Biochemist: This site on bacterial molybdopterin synthase subunit 1 mixes greasy side chains with charged ones, beside a glycine-rich tail that offers mostly backbone. How does a small helical binder satisfy all that chemistry at once?

The target sequence is: MPIKVRIPTPLRTLTNGSDEVTVEGKSVKEVIDNLEANYNGIKERLCDENGQIRRFINFYVNEEDIRFKDNQETRVNDGDQVSIVPAIAGGAKE

The starting 94-residue minibinder is: SLSREEKIELIAKIIARSIRRVAEFAAEEGDEEEVDAALEFVALALQAEILSYLGRDVALSTLKSLVSSLFDDYVAGKITEEEIKERIEEALRQ

Folding the sequences together gives this model.
């Protein structure tokens, strides 16, 4: 099931300049693992050594913050969009 | 349509703001490893902006050292956000 993943500016050098990529996955955890399989080094920037998503990075599935769902176990379906948003990287105010 | 100087100023402004935001994150979290990972994100953002706007491929380790040094001086109260911007502008003019 292809999942669209929006890539923030700091990570685009790891995705060959792309601001959006597609990967397979049925959960956020699988999406992260499959991102690493395609883009070496991206998981260590997204997750700490214990495999937890870094506290300065927000993940969204179809605009819903996964911290209010099942975190990395949050299910994703074909056609869903995962957005990776670092809170520190010059983002616009909400 | 932006001149080289305008590109340098834009990059420096964005990165200086990001360093301030890491300082805010550091004050709230206190976790040294997470702060270092956040500074690496800023260095990655700087690398991406230099390549995109200036066409220069600068090593990540060089940019991480610059960003970390500016962060340290900022949190110590030695420089302001504007002075961070000025130091980055000078570095980019080299």
């Amino acid at each position: 099931m292809p999942i669209k993943v929006r890539i923030p500016t700091p990570l685009r050098t790891l995705t060959n300049g792309s601001d959006e990529v597609t990967v397979e996955g049925k959960s956020v955890k699988e999406v992260i693992d499959n991102l690493e399989a395609n883009y070496n080094g991206i998981k260590e920037r997204l997750c700490d050594e214990n495999g937890q998503i870094r506290r300065f990075i927000n993940f969204y599935v179809n605009e819903e913050d996964i911290r209010f769902k099942d975190n990395q176990e949050t299910r994703v379906n074909d056609g869903d969009q995962v957005s990776i948003v670092p809170a520190i990287a010059g983002g616009a105010k909400e | 349509s932006l001149s080289r100087e305008e590109k340098i100023e834009l990059i420096a402004k964005i990165i200086a703001r990001s360093i301030r935001r890491v300082a805010e994150f550091a004050a709230e979290e206190g976790d040294e490893e997470e702060v270092d990972a956040a500074l690496e994100f800023v260095a990655l953002a700087l690398q991406a902006e230099i390549l995109s706007y200036l066409g220069r491929d600068v090593a990540l380790s060089t940019l991480k050292s610059l960003v970390s040094s500016l962060f340290d001086d900022y949190v110590a109260g030695k420089i302001t956000e504007e002075e961070i911007k000025e130091r980055i502008e000078e570095a980019l003019r080299q």

Structural biologist: The structures and every shift in binding here are computed, with no experimental confirmation. At the start, binder helix 1 lies against target R55, F56 and I88. Helix 2 sets its F41 among target P10, L11, R45, F56, I57 and P86, while binder acids pair with target R45, R54 and R55. Each mutant is compared with the reference, the best design up to that point.

Biochemist: In binder helix 2, what about A to F at position 38, E to W at position 40 and L to T at position 44?

Structural biologist: That mutant comes out far behind in the prediction. F38 still meets target F56, and T44 hydrogen-bonds to target R45, but W40 only grazes that arginine where E40 forms a salt bridge. Lost charge pairing or added bulk could be responsible.

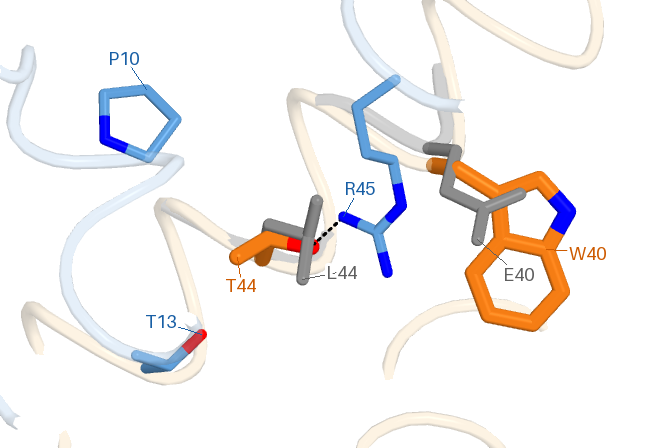
L to T at position 44 and E to W at position 40 near target P10, T13 and R45, with old side chains gray, new ones orange and target residues blue. These views use one predicted model apiece and draw its polar contacts as dashes; the text follows the consensus of the predictions, so the two can differ.

Biochemist: And E to R at position 34, A to F at position 38 and F to W at position 41?

Structural biologist: They are expected to hurt badly, and no reliable bound arrangement emerges. Arginine replaces an acid paired with target R54, while both other positions grow beside target F56. Repulsion and crowding are plausible, but inseparable here.

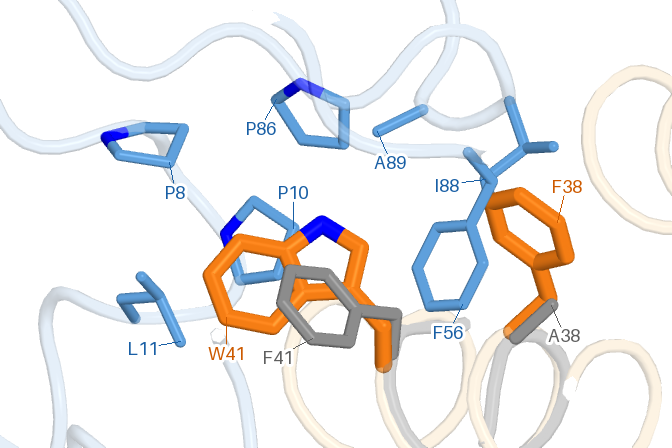
F to W at position 41 and A to F at position 38, overlaid on the reference pose near target P10, L11 and F56.

Biochemist: What does E to K at position 33 do?

Structural biologist: It comes out level in the prediction. This helix 2 residue trades a salt bridge with target R54 for one with target E49, so either charge apparently finds a partner. The reference stays.

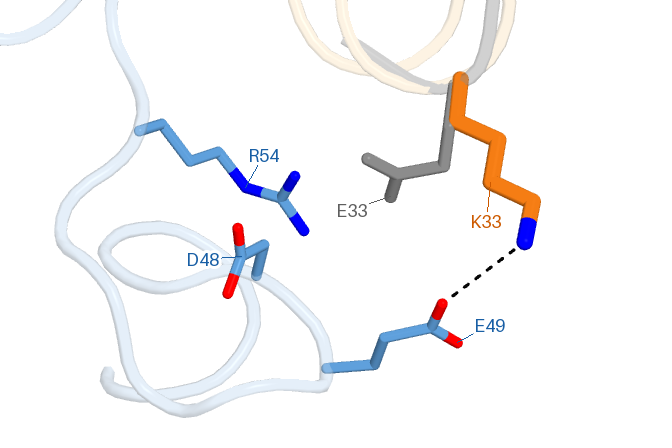
E to K at position 33, near target D48, E49 and R54.

Biochemist: In helix 1, how about R to Q at position 21?

Structural biologist: Little change is expected, and it is not kept. R21 rests against target I88, whereas glutamine only brushes A87, I88 and A89, suggesting that this packing contributes little.

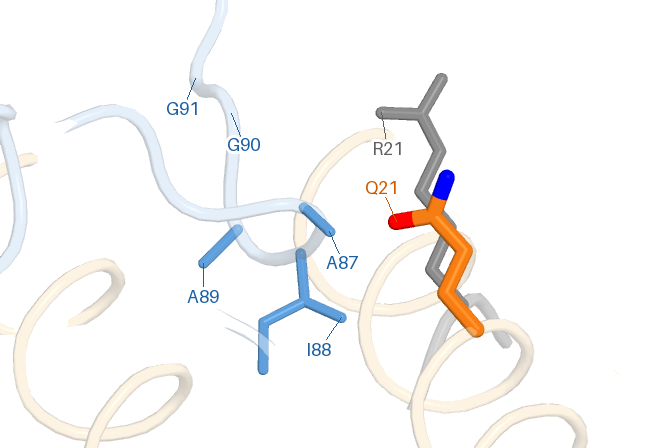
R to Q at position 21, beside target A87 through G91.

Biochemist: What about E to L at position 34?

Structural biologist: The prediction puts it behind. Leucine touches target R55 and F56, but gives up glutamate's salt bridge to R54 and hydrogen bond to the R55 backbone. Those polar contacts seem worth having despite the nearby negative charge of target D48.

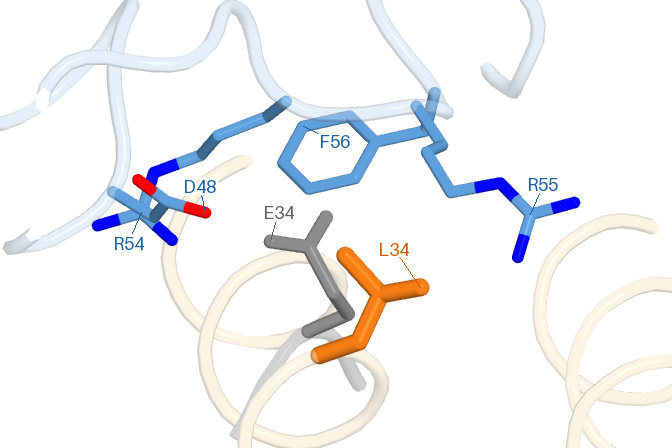
E to L at position 34, among target D48, R54, R55 and F56.

Biochemist: Take F to M at position 25, E to D at position 29 and A to E at position 38.

Structural biologist: This mutant falls far behind in the prediction, with no dependable placement on the target. The original residues cover target R55 and F56. Putting a carboxylate against the F56 ring may be costly, though no single substitution can be blamed.

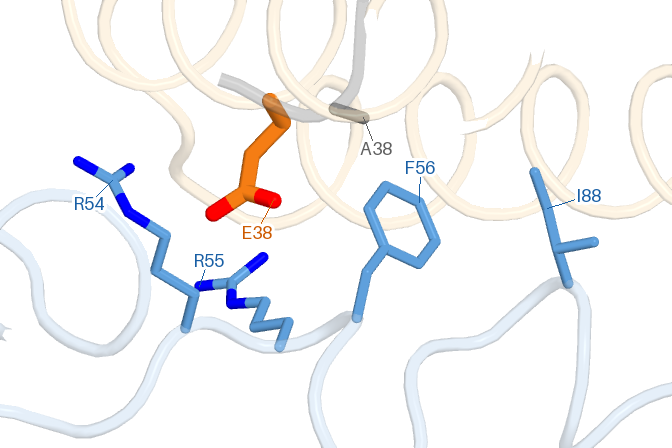
A to E at position 38, near target R54, R55, F56 and I88.

Biochemist: And A to E at position 45, in helix 2?

Structural biologist: That is expected to help, and it becomes the reference. Alanine touches only target P10. Glutamate also reaches A89 and hydrogen-bonds to the backbone of G90 and G91, while binder I14 and R17 gain contacts with G90. Glycine leaves its backbone NH accessible, so a carboxylate may hold this flexible tail in place.

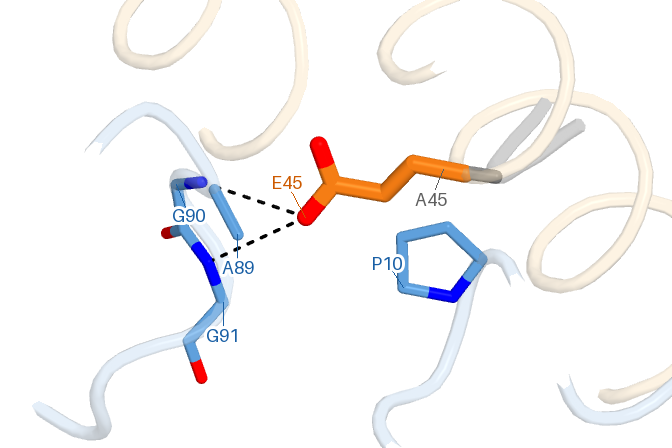
A to E at position 45, near target P10, A89, G90 and G91.

Biochemist: What about A to M at position 37, A to I at position 38 and E to W at position 45?

Structural biologist: Together they are expected to hurt greatly, and the bound geometry is uncertain. The alanines sit against target F56, where larger residues may not fit, and tryptophan lacks the carboxylate that engages the tail.

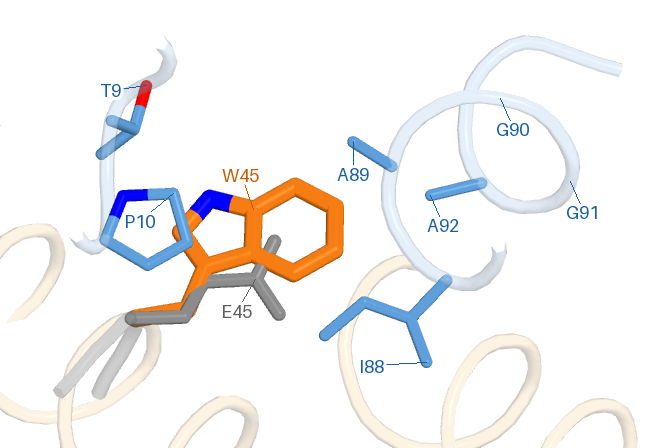
E to W at position 45, near target T9, P10 and I88 through A92.

Biochemist: How does F to D at position 25 fare?

Structural biologist: It comes out behind in the prediction. The helix 1 ring lies against target R55 and F56, and aspartate replaces that with a salt bridge to R55. Binder E45 also loses its bond to target G90. An exposed ion pair probably cannot repay the lost aromatic packing.

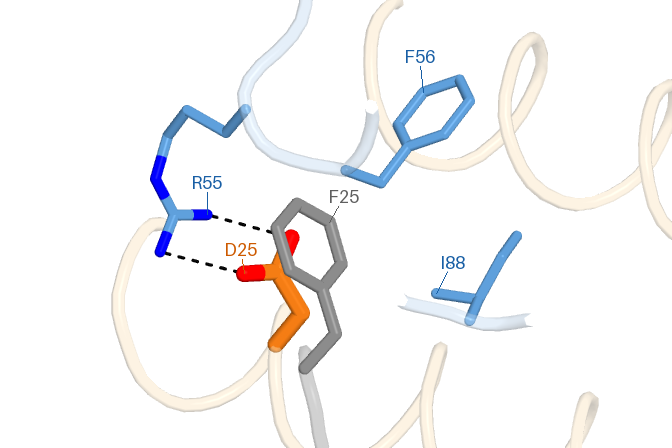
F to D at position 25, beside target R55, F56 and I88.

Biochemist: Consider R to I at position 21, L to M at position 44 and E to W at position 45.

Structural biologist: The combination is expected to hurt. I21 still contacts target I88, M44 adds target L14, and W45 leans on target T9, P10 and A89. However, the hydrogen bonds from binder R21 and E45 to the tail disappear, and extra nonpolar contact apparently does not compensate.

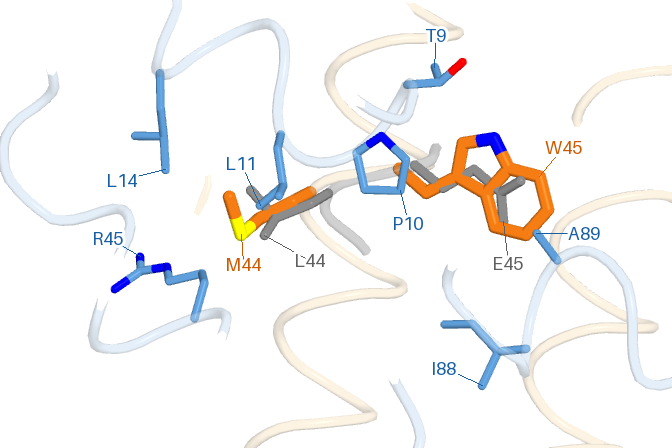
E to W at position 45 and L to M at position 44, near target T9, P10, L14 and R45.

Biochemist: What does E to D at position 40 do?

Structural biologist: It comes out ahead in the prediction, so D40 joins E45 in the reference. Both acids form a salt bridge with target R45, and the contacts do not explain the gain. A shorter side chain might lose less freedom on pairing.

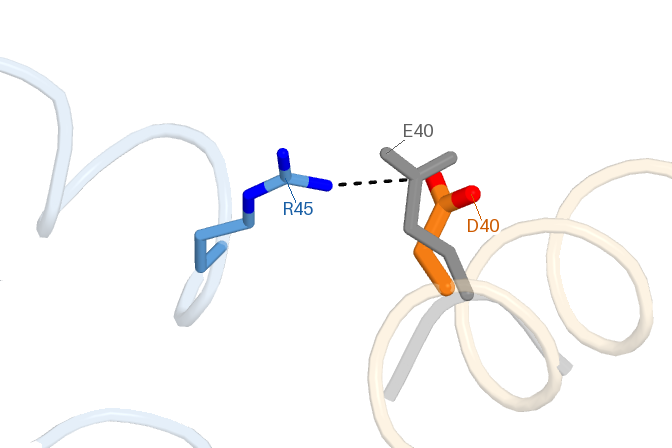
E to D at position 40, beside target R45.

Biochemist: And F to Y at position 25, D to S at position 31 and E to Y at position 34?

Structural biologist: The prediction leaves that mutant far behind. Position 25 moves from target R55 and F56 to A87 and I88, loop residue 31 loses its faint touch on R55, and Y34 meets F56 instead of pairing with R54. Binder E45 also loses its tail bonds, suggesting a widespread disturbance.

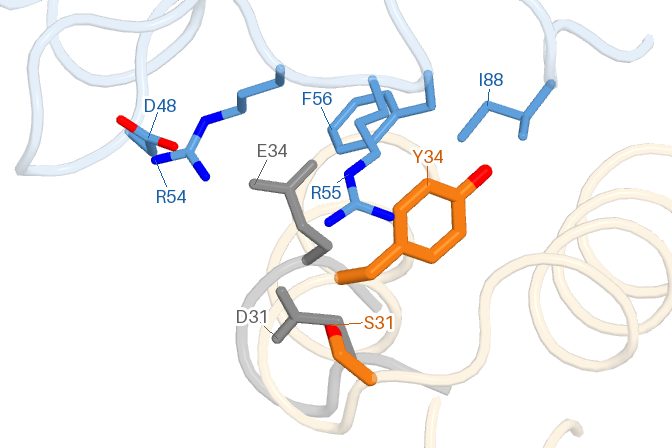
E to Y at position 34 and D to S at position 31, near target R54, R55 and F56.

Biochemist: How about E to N at position 45?

Structural biologist: Asparagine is expected to hurt. It retains only target P10, and binder I14 and R17 lose target G90 as well. Being shorter and neutral, it probably cannot secure the tail as glutamate does.

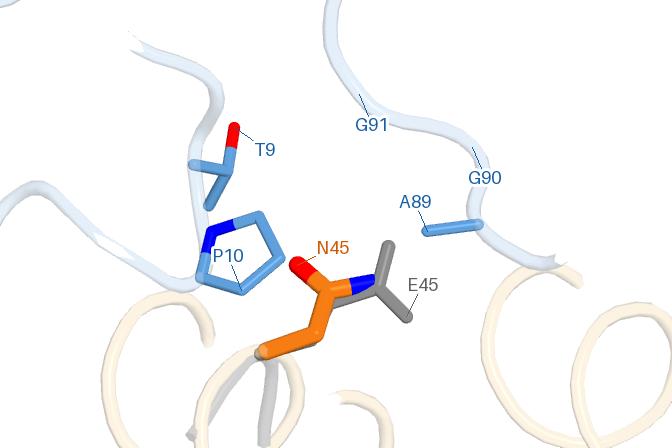
E to N at position 45, near target P10, A89, G90 and G91.

Biochemist: Take E to K at position 33, F to M at position 41 and S to E at position 52.

Structural biologist: This mutant comes out ahead in the prediction, and all three helix 2 substitutions enter the reference. E33 has no steady partner by now, whereas K33 pairs with target E49. Flexible M41 keeps most of phenylalanine's neighbours, exchanging target I57 for I88, and E52 newly grazes target R12. Binder E34 loses its packing on target R54 and its bond to the R55 backbone. The gain cannot be assigned to any one substitution.

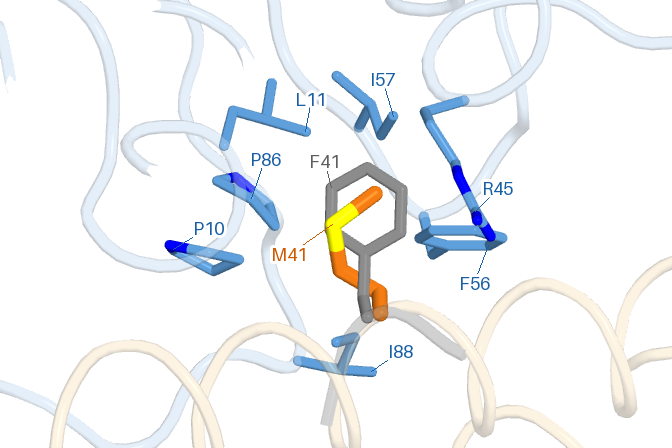
F to M at position 41, among target P10, L11, F56, I57, P86 and I88.

Biochemist: In helix 1, what about R to Q at position 17?

Structural biologist: It falls behind in the prediction. Arginine lies against target G90 and hydrogen-bonds to its backbone. Glutamine bonds to G91 instead, and binder E45 loses its hold on the tail. I infer that R17 and E45 work together.

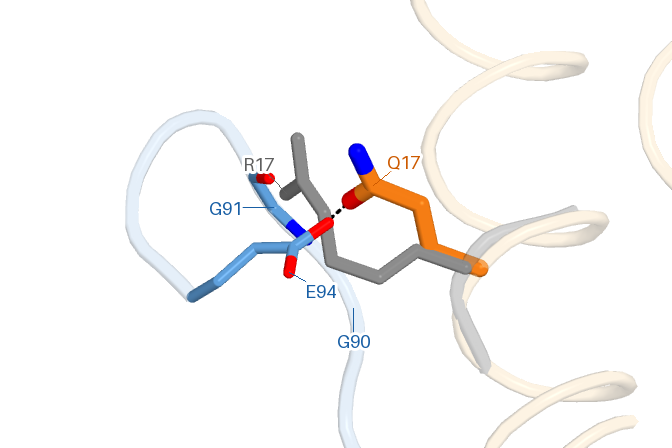
R to Q at position 17, near target G90, G91 and E94.

Biochemist: And V to F at position 22?

Structural biologist: The prediction is essentially unchanged, so valine stays. Valine sits against target I88, but the larger ring only skims it, and binder S18 loses its bond to the I88 backbone. Extra bulk seems to buy nothing here.

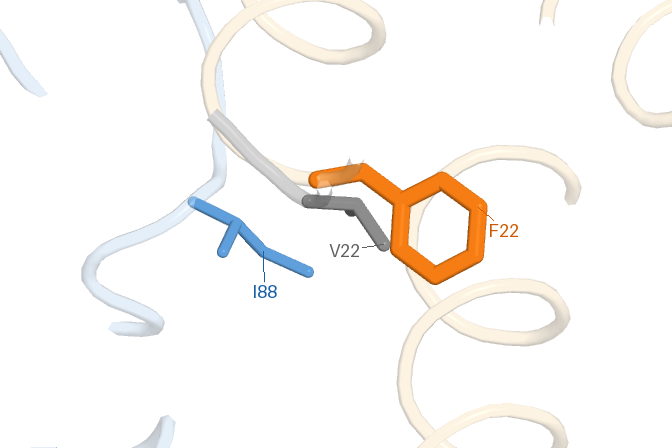
V to F at position 22, beside target I88.

Biochemist: What does E to F at position 45 do?

Structural biologist: That substitution is expected to hurt. The ring contacts target T9, P10 and A89 but cannot reproduce glutamate's backbone hydrogen bonds, and binder I14 and R17 lose tail contacts. Hydrophobic surface again seems a poor replacement.

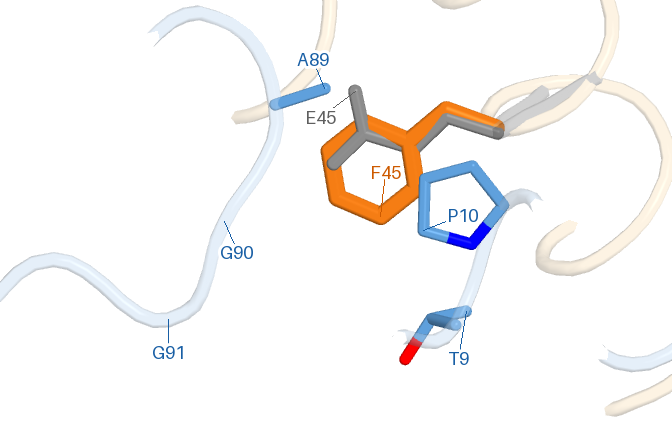
E to F at position 45, near target T9, P10 and A89 through G91.

Biochemist: How about E to Q at position 45, E to L at position 49 and D to A at position 73?

Structural biologist: They come out behind in the prediction. Q45 keeps target P10 and A89 but loses the glycine bonds, and binder R17 releases G90. L49 scarcely reaches target T9, which binder E49 rests against, while position 73 in helix 3 has no steady target contact either way. Glutamine is about glutamate's size, which hints that charge matters, although the other substitutions may contribute.

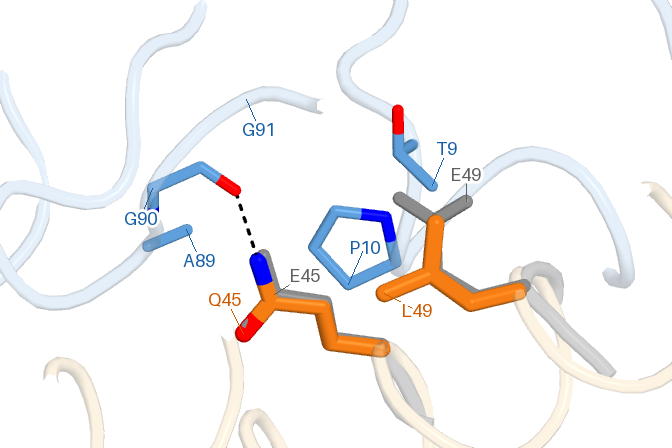
E to Q at position 45 and E to L at position 49, near target T9, P10 and A89 through G91.

Biochemist: Which design is best overall?

Structural biologist: The reference carrying K33, D40, M41, E45 and E52. It comes out far ahead of the start in the prediction, with a confidently modelled interface.

Its sequence is: SLSREEKIELIAKIIARSIRRVAEFAAEEGDEKEVDAALDMVALELQAEILEYLGRDVALSTLKSLVSSLFDDYVAGKITEEEIKERIEEALRQ

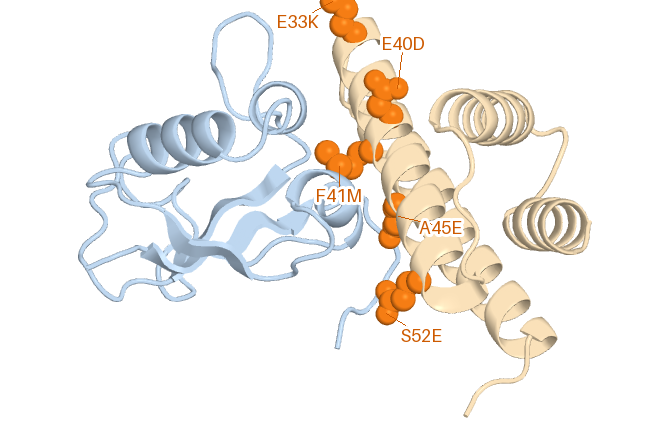
The whole final complex, with the target pale blue, the binder pale orange and side chains that differ from the start as orange spheres.

Biochemist: So what does this target want from a binder?

Structural biologist: The predictions favor polar partners for the target's tail backbone, especially binder E45 supported by R17. Alanine, asparagine and phenylalanine each do less well than glutamate at position 45. They also favor a nonpolar centre, with binder M41 among target P10, L11, F56 and P86, and binder F25 over target R55 and F56. Around it, they favor acids facing the target's arginines: binder E34 at R54, and binder D40 at R45.

Binder positions 21, 22 and 33 tolerate the single substitutions tried. The predictions argue against swapping the acid at position 34 or 45 for a greasy residue, or the ring at position 25 for an acid. Keeping binder A37 and A38 small also looks prudent, since every mutant enlarging them falls far behind, though always alongside other substitutions.